# Designing a minibinder against a bacterial superinfection exclusion protein

The target is a bacterial superinfection exclusion protein, or possibly one domain of it.

Target sequence: MTKKLRIWHVPQVPGERMIVEVPDLASARLVLNTLAQYDLFQLEQNIKPDFANAQGLEVLDPATGEWEDWYDDETGLSFEEYCIEGYLDQPTDSE

Starting binder sequence: RLRRVEMEEENGMFELEIVIKGKRFNYGGKPSNIVDTFVEQMLRELGDEELEERFEEALEEAESDEERMLRVAEVLLEFMESQ

All structures and outcomes here are computed predictions, and none comes from an experiment.

## The third strand and the loop before it

What does the swap G22->L do to the starting binder, our first reference? It is predicted to diminish binding sharply. The glycine sits in a loop, grazing the target's Q55, G56 and S78, and with leucine the complex cannot be modelled reliably. The loop may need glycine's small size or its unusual backbone freedom.

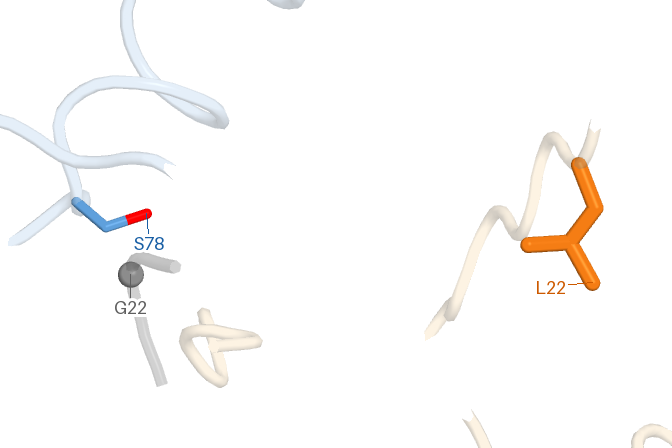
G22->L, laid onto the earlier design's pose near S78, with the old side chain gray, the new one orange and target residues blue. These views use one predicted model apiece and draw its polar contacts as dashes; the text follows the consensus of the predictions, so the two can differ.

How does N26->K, in the binder's third strand, fare? Predicted binding is essentially unchanged. Lysine loses asparagine's side-chain hydrogen bond and packing with target N53 but keeps the bond between the backbones, which may be the more important link.

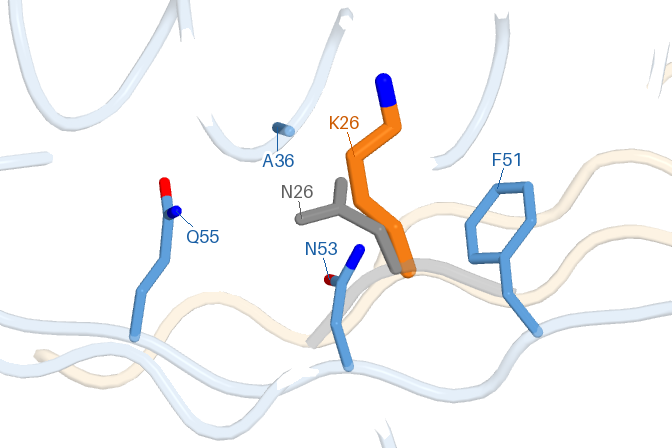
N26->K with the target's A36, F51, N53 and Q55.

What about K23->L and R24->H together, in the same strand? The pair is predicted to diminish binding greatly. Leucine still lies against target W8, and histidine keeps the backbone bond to target Q55. However, arginine's hydrogen bond to target N33 and salt bridge to target E80 are gone. A shorter, mostly neutral histidine plausibly suits this acidic spot less, though neither swap is tested alone.

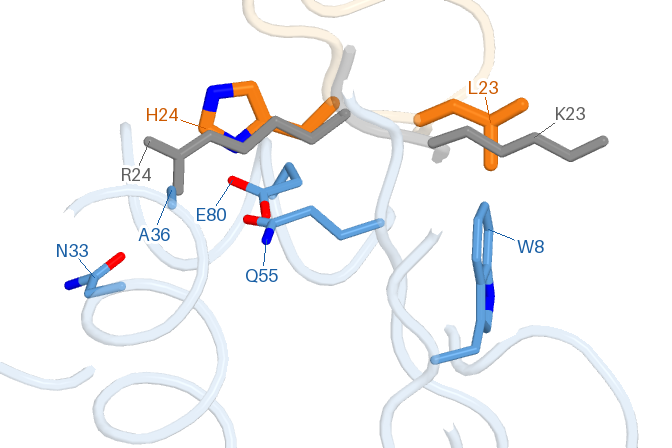
K23->L and R24->H with the target's W8, N33, A36, Q55 and E80.

## The N-terminus, the helix and the paired strand

Do R1->L and E17->Q make a difference? The variant is predicted to bind about as well as the reference. Binder position 1 has no lasting contact either way. In the second strand, glutamine removes a negative charge near target E80, so that repulsion seems to cost little.

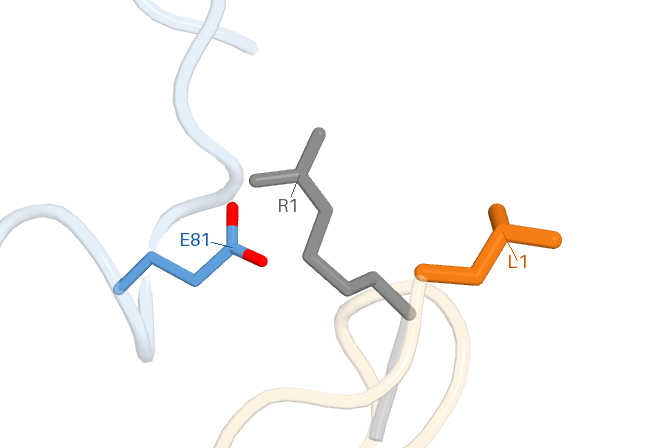
R1->L near the target's E81.

And I34->L, in the binder's first helix? Predicted binding holds steady. Both side chains only brush the target's D50 and F51, so exchanging these similar hydrophobic shapes alters little.

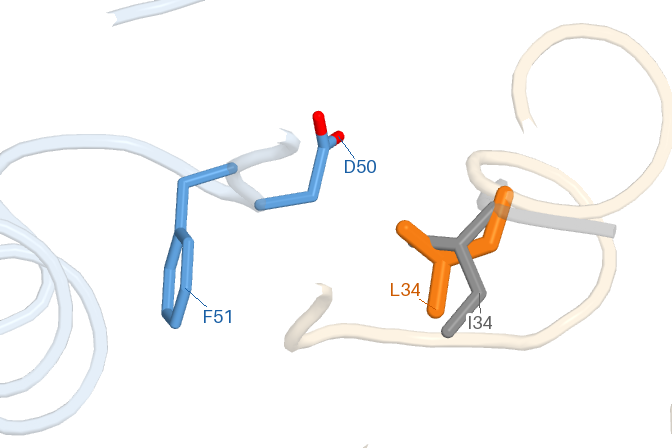
I34->L with the target's D50 and F51.

What follows from R3->I with Y27->W? Together they leave predicted binding much as it was. Binder position 3 stays clear of the target, while tryptophan rests on target A52 as tyrosine does, its larger ring finding no new partner.

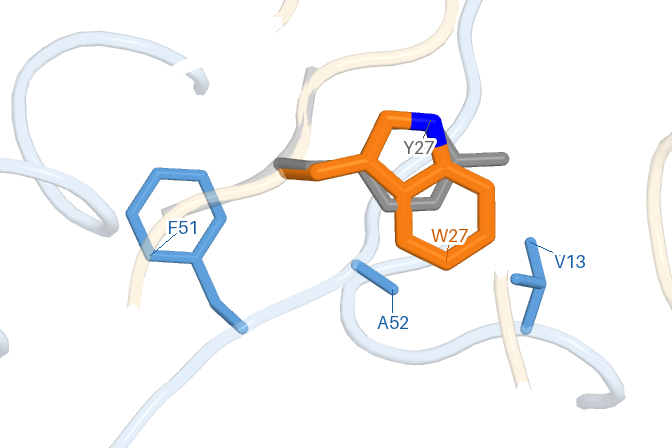
Y27->W with the target's V13, F51 and A52.

How does R1->K compare with the reference? The two come out about level in predicted binding. The terminal residue stays positive and still has no settled partner. Neighbouring binder L2 gains a backbone hydrogen bond to target E81, without evident benefit.

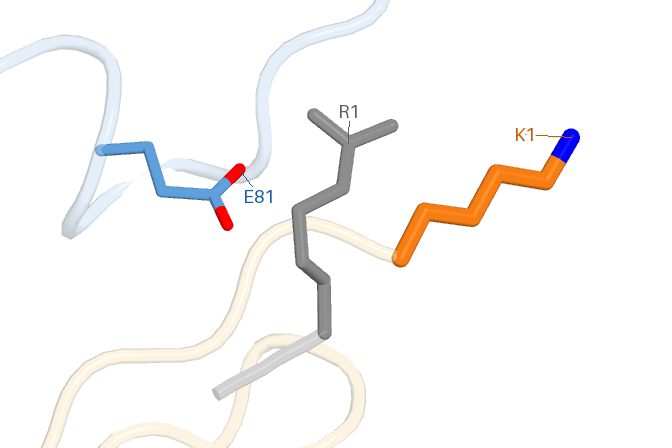
R1->K near the target's E81.

What happens with G28->W in the third strand and T37->F in the helix? This variant is predicted to diminish binding. Tryptophan keeps the backbone bond to target F51 and packs against the target's L40, L43 and F51. Phenylalanine presses on the target's V13 and P14, where threonine only skims the surface.

New salt bridges also join binder K23 to target D69 and binder E45 to target R17. Yet binder M13 leaves target L43, and binder R24 loses its bond to target N33. The added bulk may displace existing contacts, although the effect cannot be assigned to either swap.

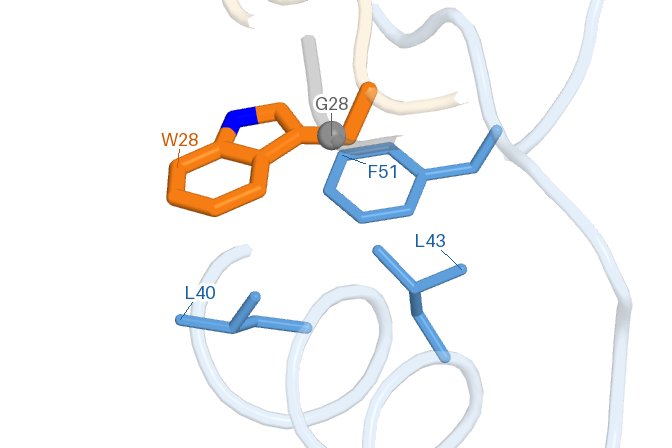
G28->W with the target's L40, L43 and F51.

How does the binder respond to F25->A with R44->S? Predicted binding hardly moves. Alanine gives up most of phenylalanine's packing on target A54, and serine drops arginine's faint touch on target P14. Neither large side chain appears essential.

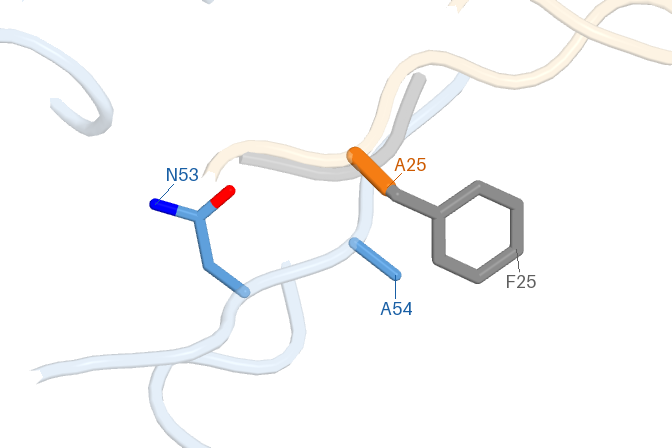
F25->A with the target's N53 and A54.

What if V19->I, in the second strand, accompanies F25->L? Again, no real change in binding is predicted. Isoleucine lies against target E80 as valine does, and leucine takes over the contact with target A54. These hydrophobic replacements seem to do the same jobs.

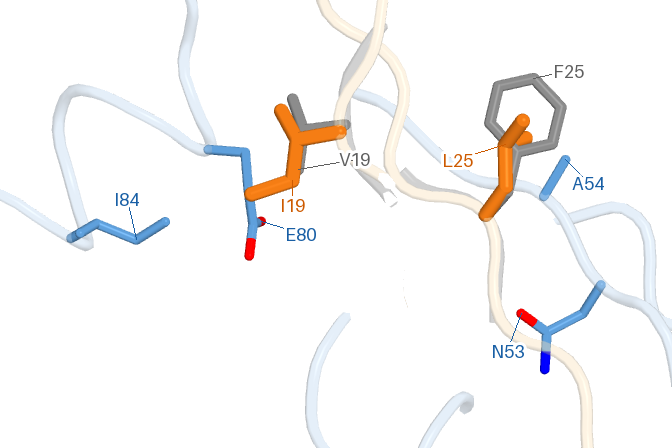
V19->I and F25->L with the target's N53, A54, E80 and I84.

Where do R3->S and K23->Q leave the design? Its predicted binding stays close to that of the reference. Binder position 3 remains out of contact, and glutamine packs on target W8 just as lysine does. That contact probably relies on the side chain's carbon stem more than its charge.

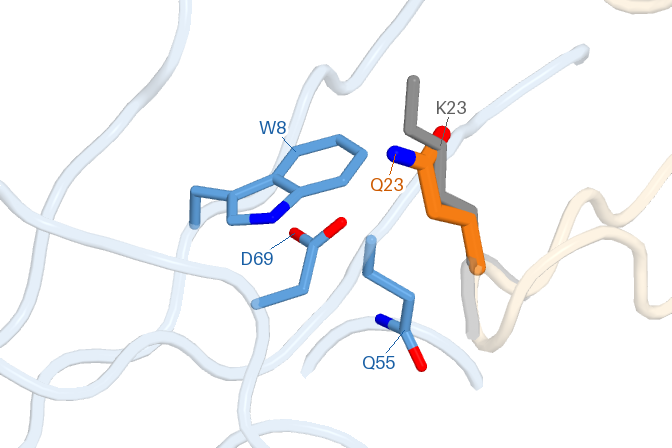
K23->Q with the target's W8, Q55 and D69.

Do K21->A and Y27->H shift anything? The pair is predicted to be about neutral for binding. The binder's loop position 21 only skirts target Y71, and with alanine target D69 too. Histidine becomes another ring that can sit on target A52. The starting binder remains the reference.

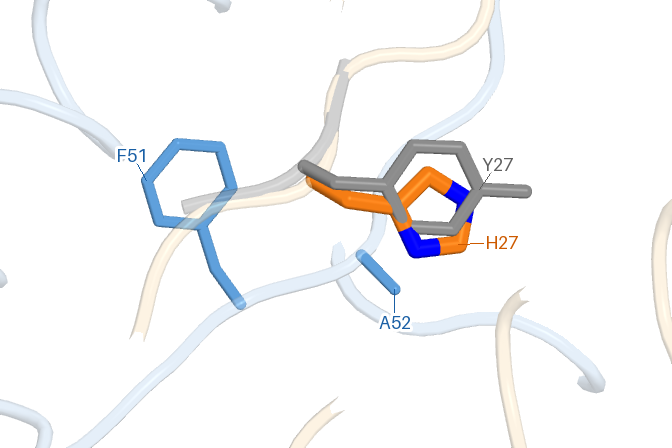
Y27->H with the target's F51 and A52.

## The helix and the flanks of the sheet

What comes of Q41->S in the binder's helix? This swap is predicted to boost binding. Glutamine packs on target V13, whereas serine scarcely reaches it. The contacts do not explain the gain, though a smaller residue may let the helix settle more comfortably. This variant becomes the reference.

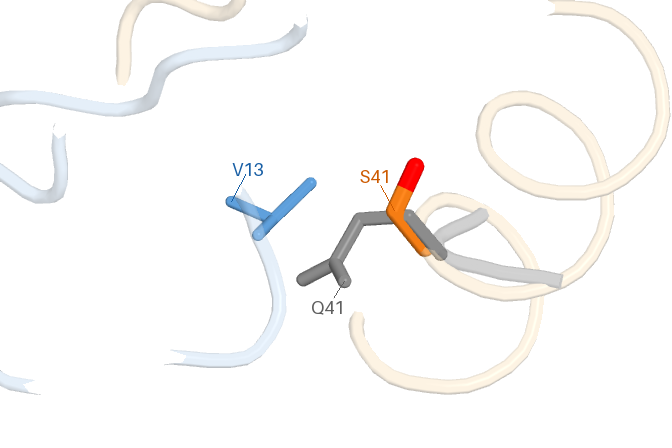
Q41->S beside the target's V13.

How do K23->R and S41->V perform on that background? They are predicted to diminish binding steeply. Arginine keeps the packing on target W8 and adds a salt bridge to target D69, while valine restores packing on target V13. Both look attractive, so the contacts give no clear cause. Valine might crowd V13 or suit the helix poorly, but arginine could equally be responsible.

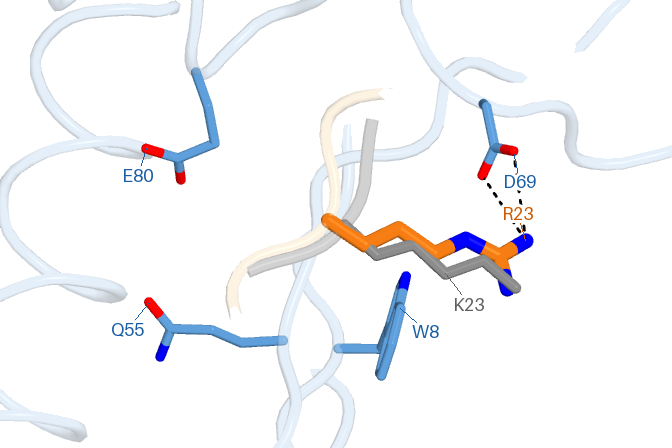
K23->R with the target's W8, Q55, D69 and E80.

What is the effect of R3->M with V19->I? Predicted binding stays where it is. In this reference, binder R3 lies against target E81, and methionine lets that contact go. Isoleucine again preserves the packing on target E80, which suggests that either branched side chain serves.

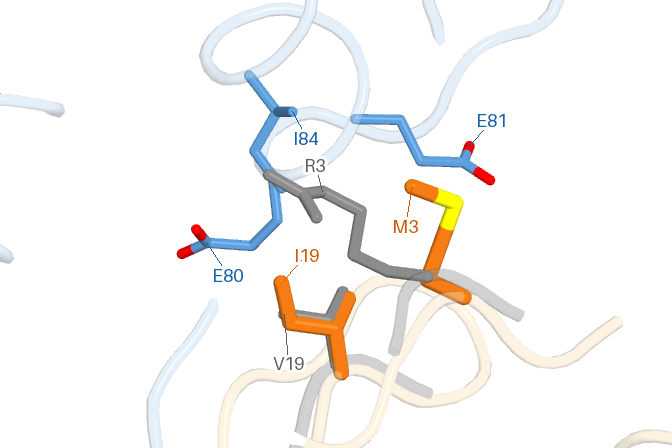
V19->I and R3->M with the target's E80, E81 and I84.

And N26->Q with G29->R, both in the third strand? A large drop in binding is predicted, and no dependable pose emerges. In the reference, binder N26 hydrogen-bonds to target N53, and binder G29 lies lightly against the target's L43, P49 and D50. Since position 26 tolerates lysine, arginine crowding the glycine site is the likelier cause, though the swaps are not separated.

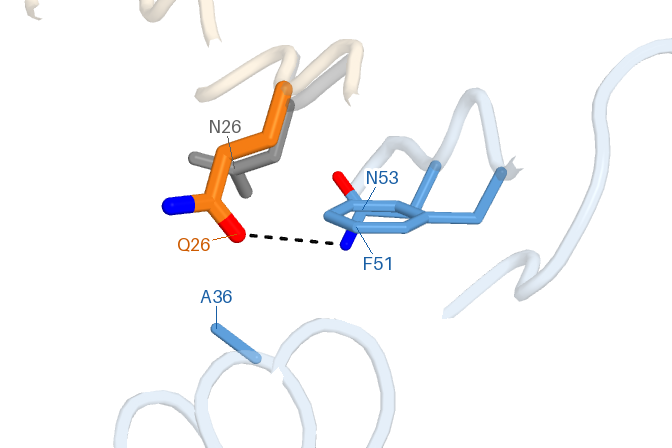
N26->Q with the target's A36, F51 and N53.

What do R1->P and E15->L bring? The combination is predicted to boost binding. In the second strand, leucine keeps the packing on target L40 and removes a negative charge near target E44, which should suit a hydrophobic patch with an acidic edge. Proline loses arginine's slight touch on target E81, while binder L2 comes to rest on target E85. Earlier neutral swaps at position 1 point toward leucine as the contributor, but proline may help too. Both swaps carry into the new reference.

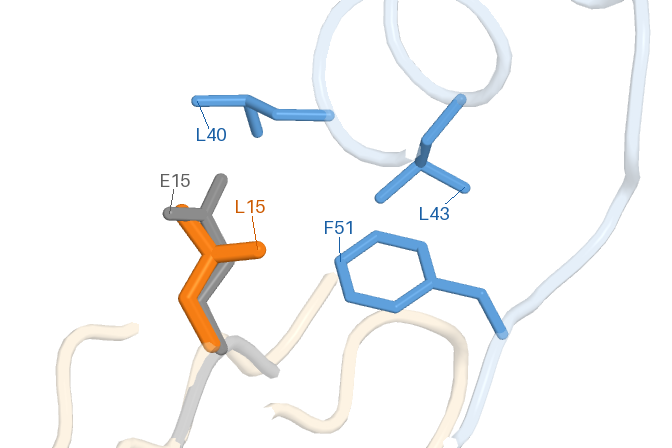
E15->L with the target's L40, L43 and F51.

How does T37->S, in the helix, turn out? It is predicted to diminish binding markedly. Serine grazes the target's Q12, V13 and A52 just as threonine does. Nearby, binder N33 gains a hydrogen bond to target D50, while binder I34 stops packing on it. Threonine's methyl group may help seat the helix, but these small shifts do not fully explain so large an effect. The reference keeps T37.

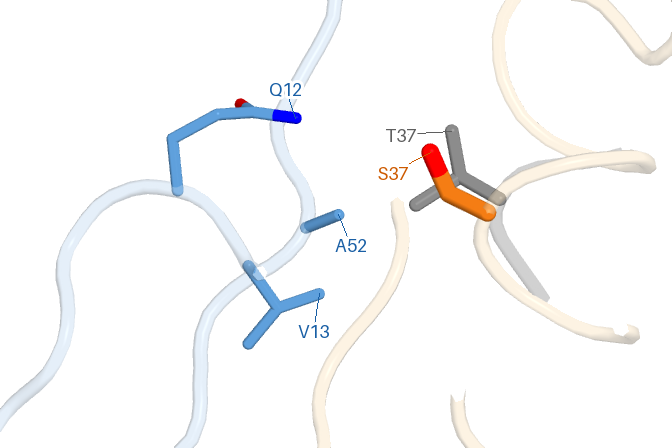
T37->S with the target's Q12, V13 and A52.

## The whole interface

The best design carries R1->P, E15->L and Q41->S. It has a confidently modelled interface and is predicted to bind far better than the starting binder.

Final binder sequence: PLRRVEMEEENGMFLLEIVIKGKRFNYGGKPSNIVDTFVESMLRELGDEELEERFEEALEEAESDEERMLRVAEVLLEFMESQ

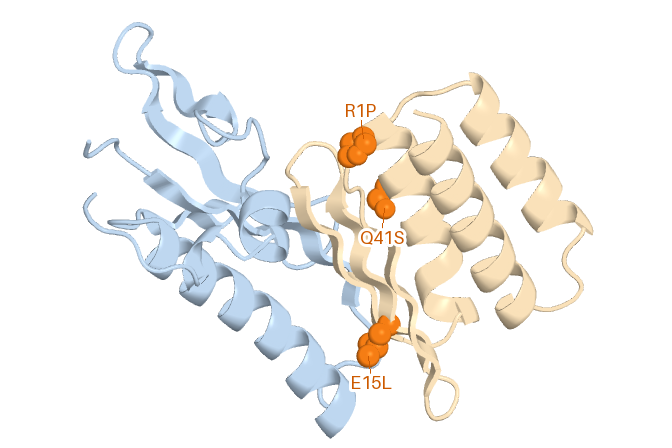
The final complex, with the target pale blue, the binder pale orange and side chains that differ from the start as orange spheres.

The predictions favor a binder strand that pairs with the target's own, through backbone bonds from binder R24, N26 and G28 to target Q55, N53 and F51. Arginine is the preferred residue at binder position 24, where it also reaches target N33 and E80. Other side chains along the strand have more freedom: position 23 accepts lysine or glutamine, 25 phenylalanine, leucine or alanine, 26 asparagine or lysine, and 27 several kinds of ring.

Beside this strand, the models favor hydrophobic binder residues, M13 and L15, over the target's L43 and L40, with valine or isoleucine at binder position 19. On the binder's helix, they favor threonine at 37 and a small serine at 41, facing target V13.

The predictions argue against leucine at binder position 22 and serine at 37. Large residues at binder G28 and G29 also look risky, though that evidence comes from paired swaps. Extra packing or another salt bridge is no guarantee of better predicted binding on this target, so the safer course is to preserve the strand pairing and the glycines along it.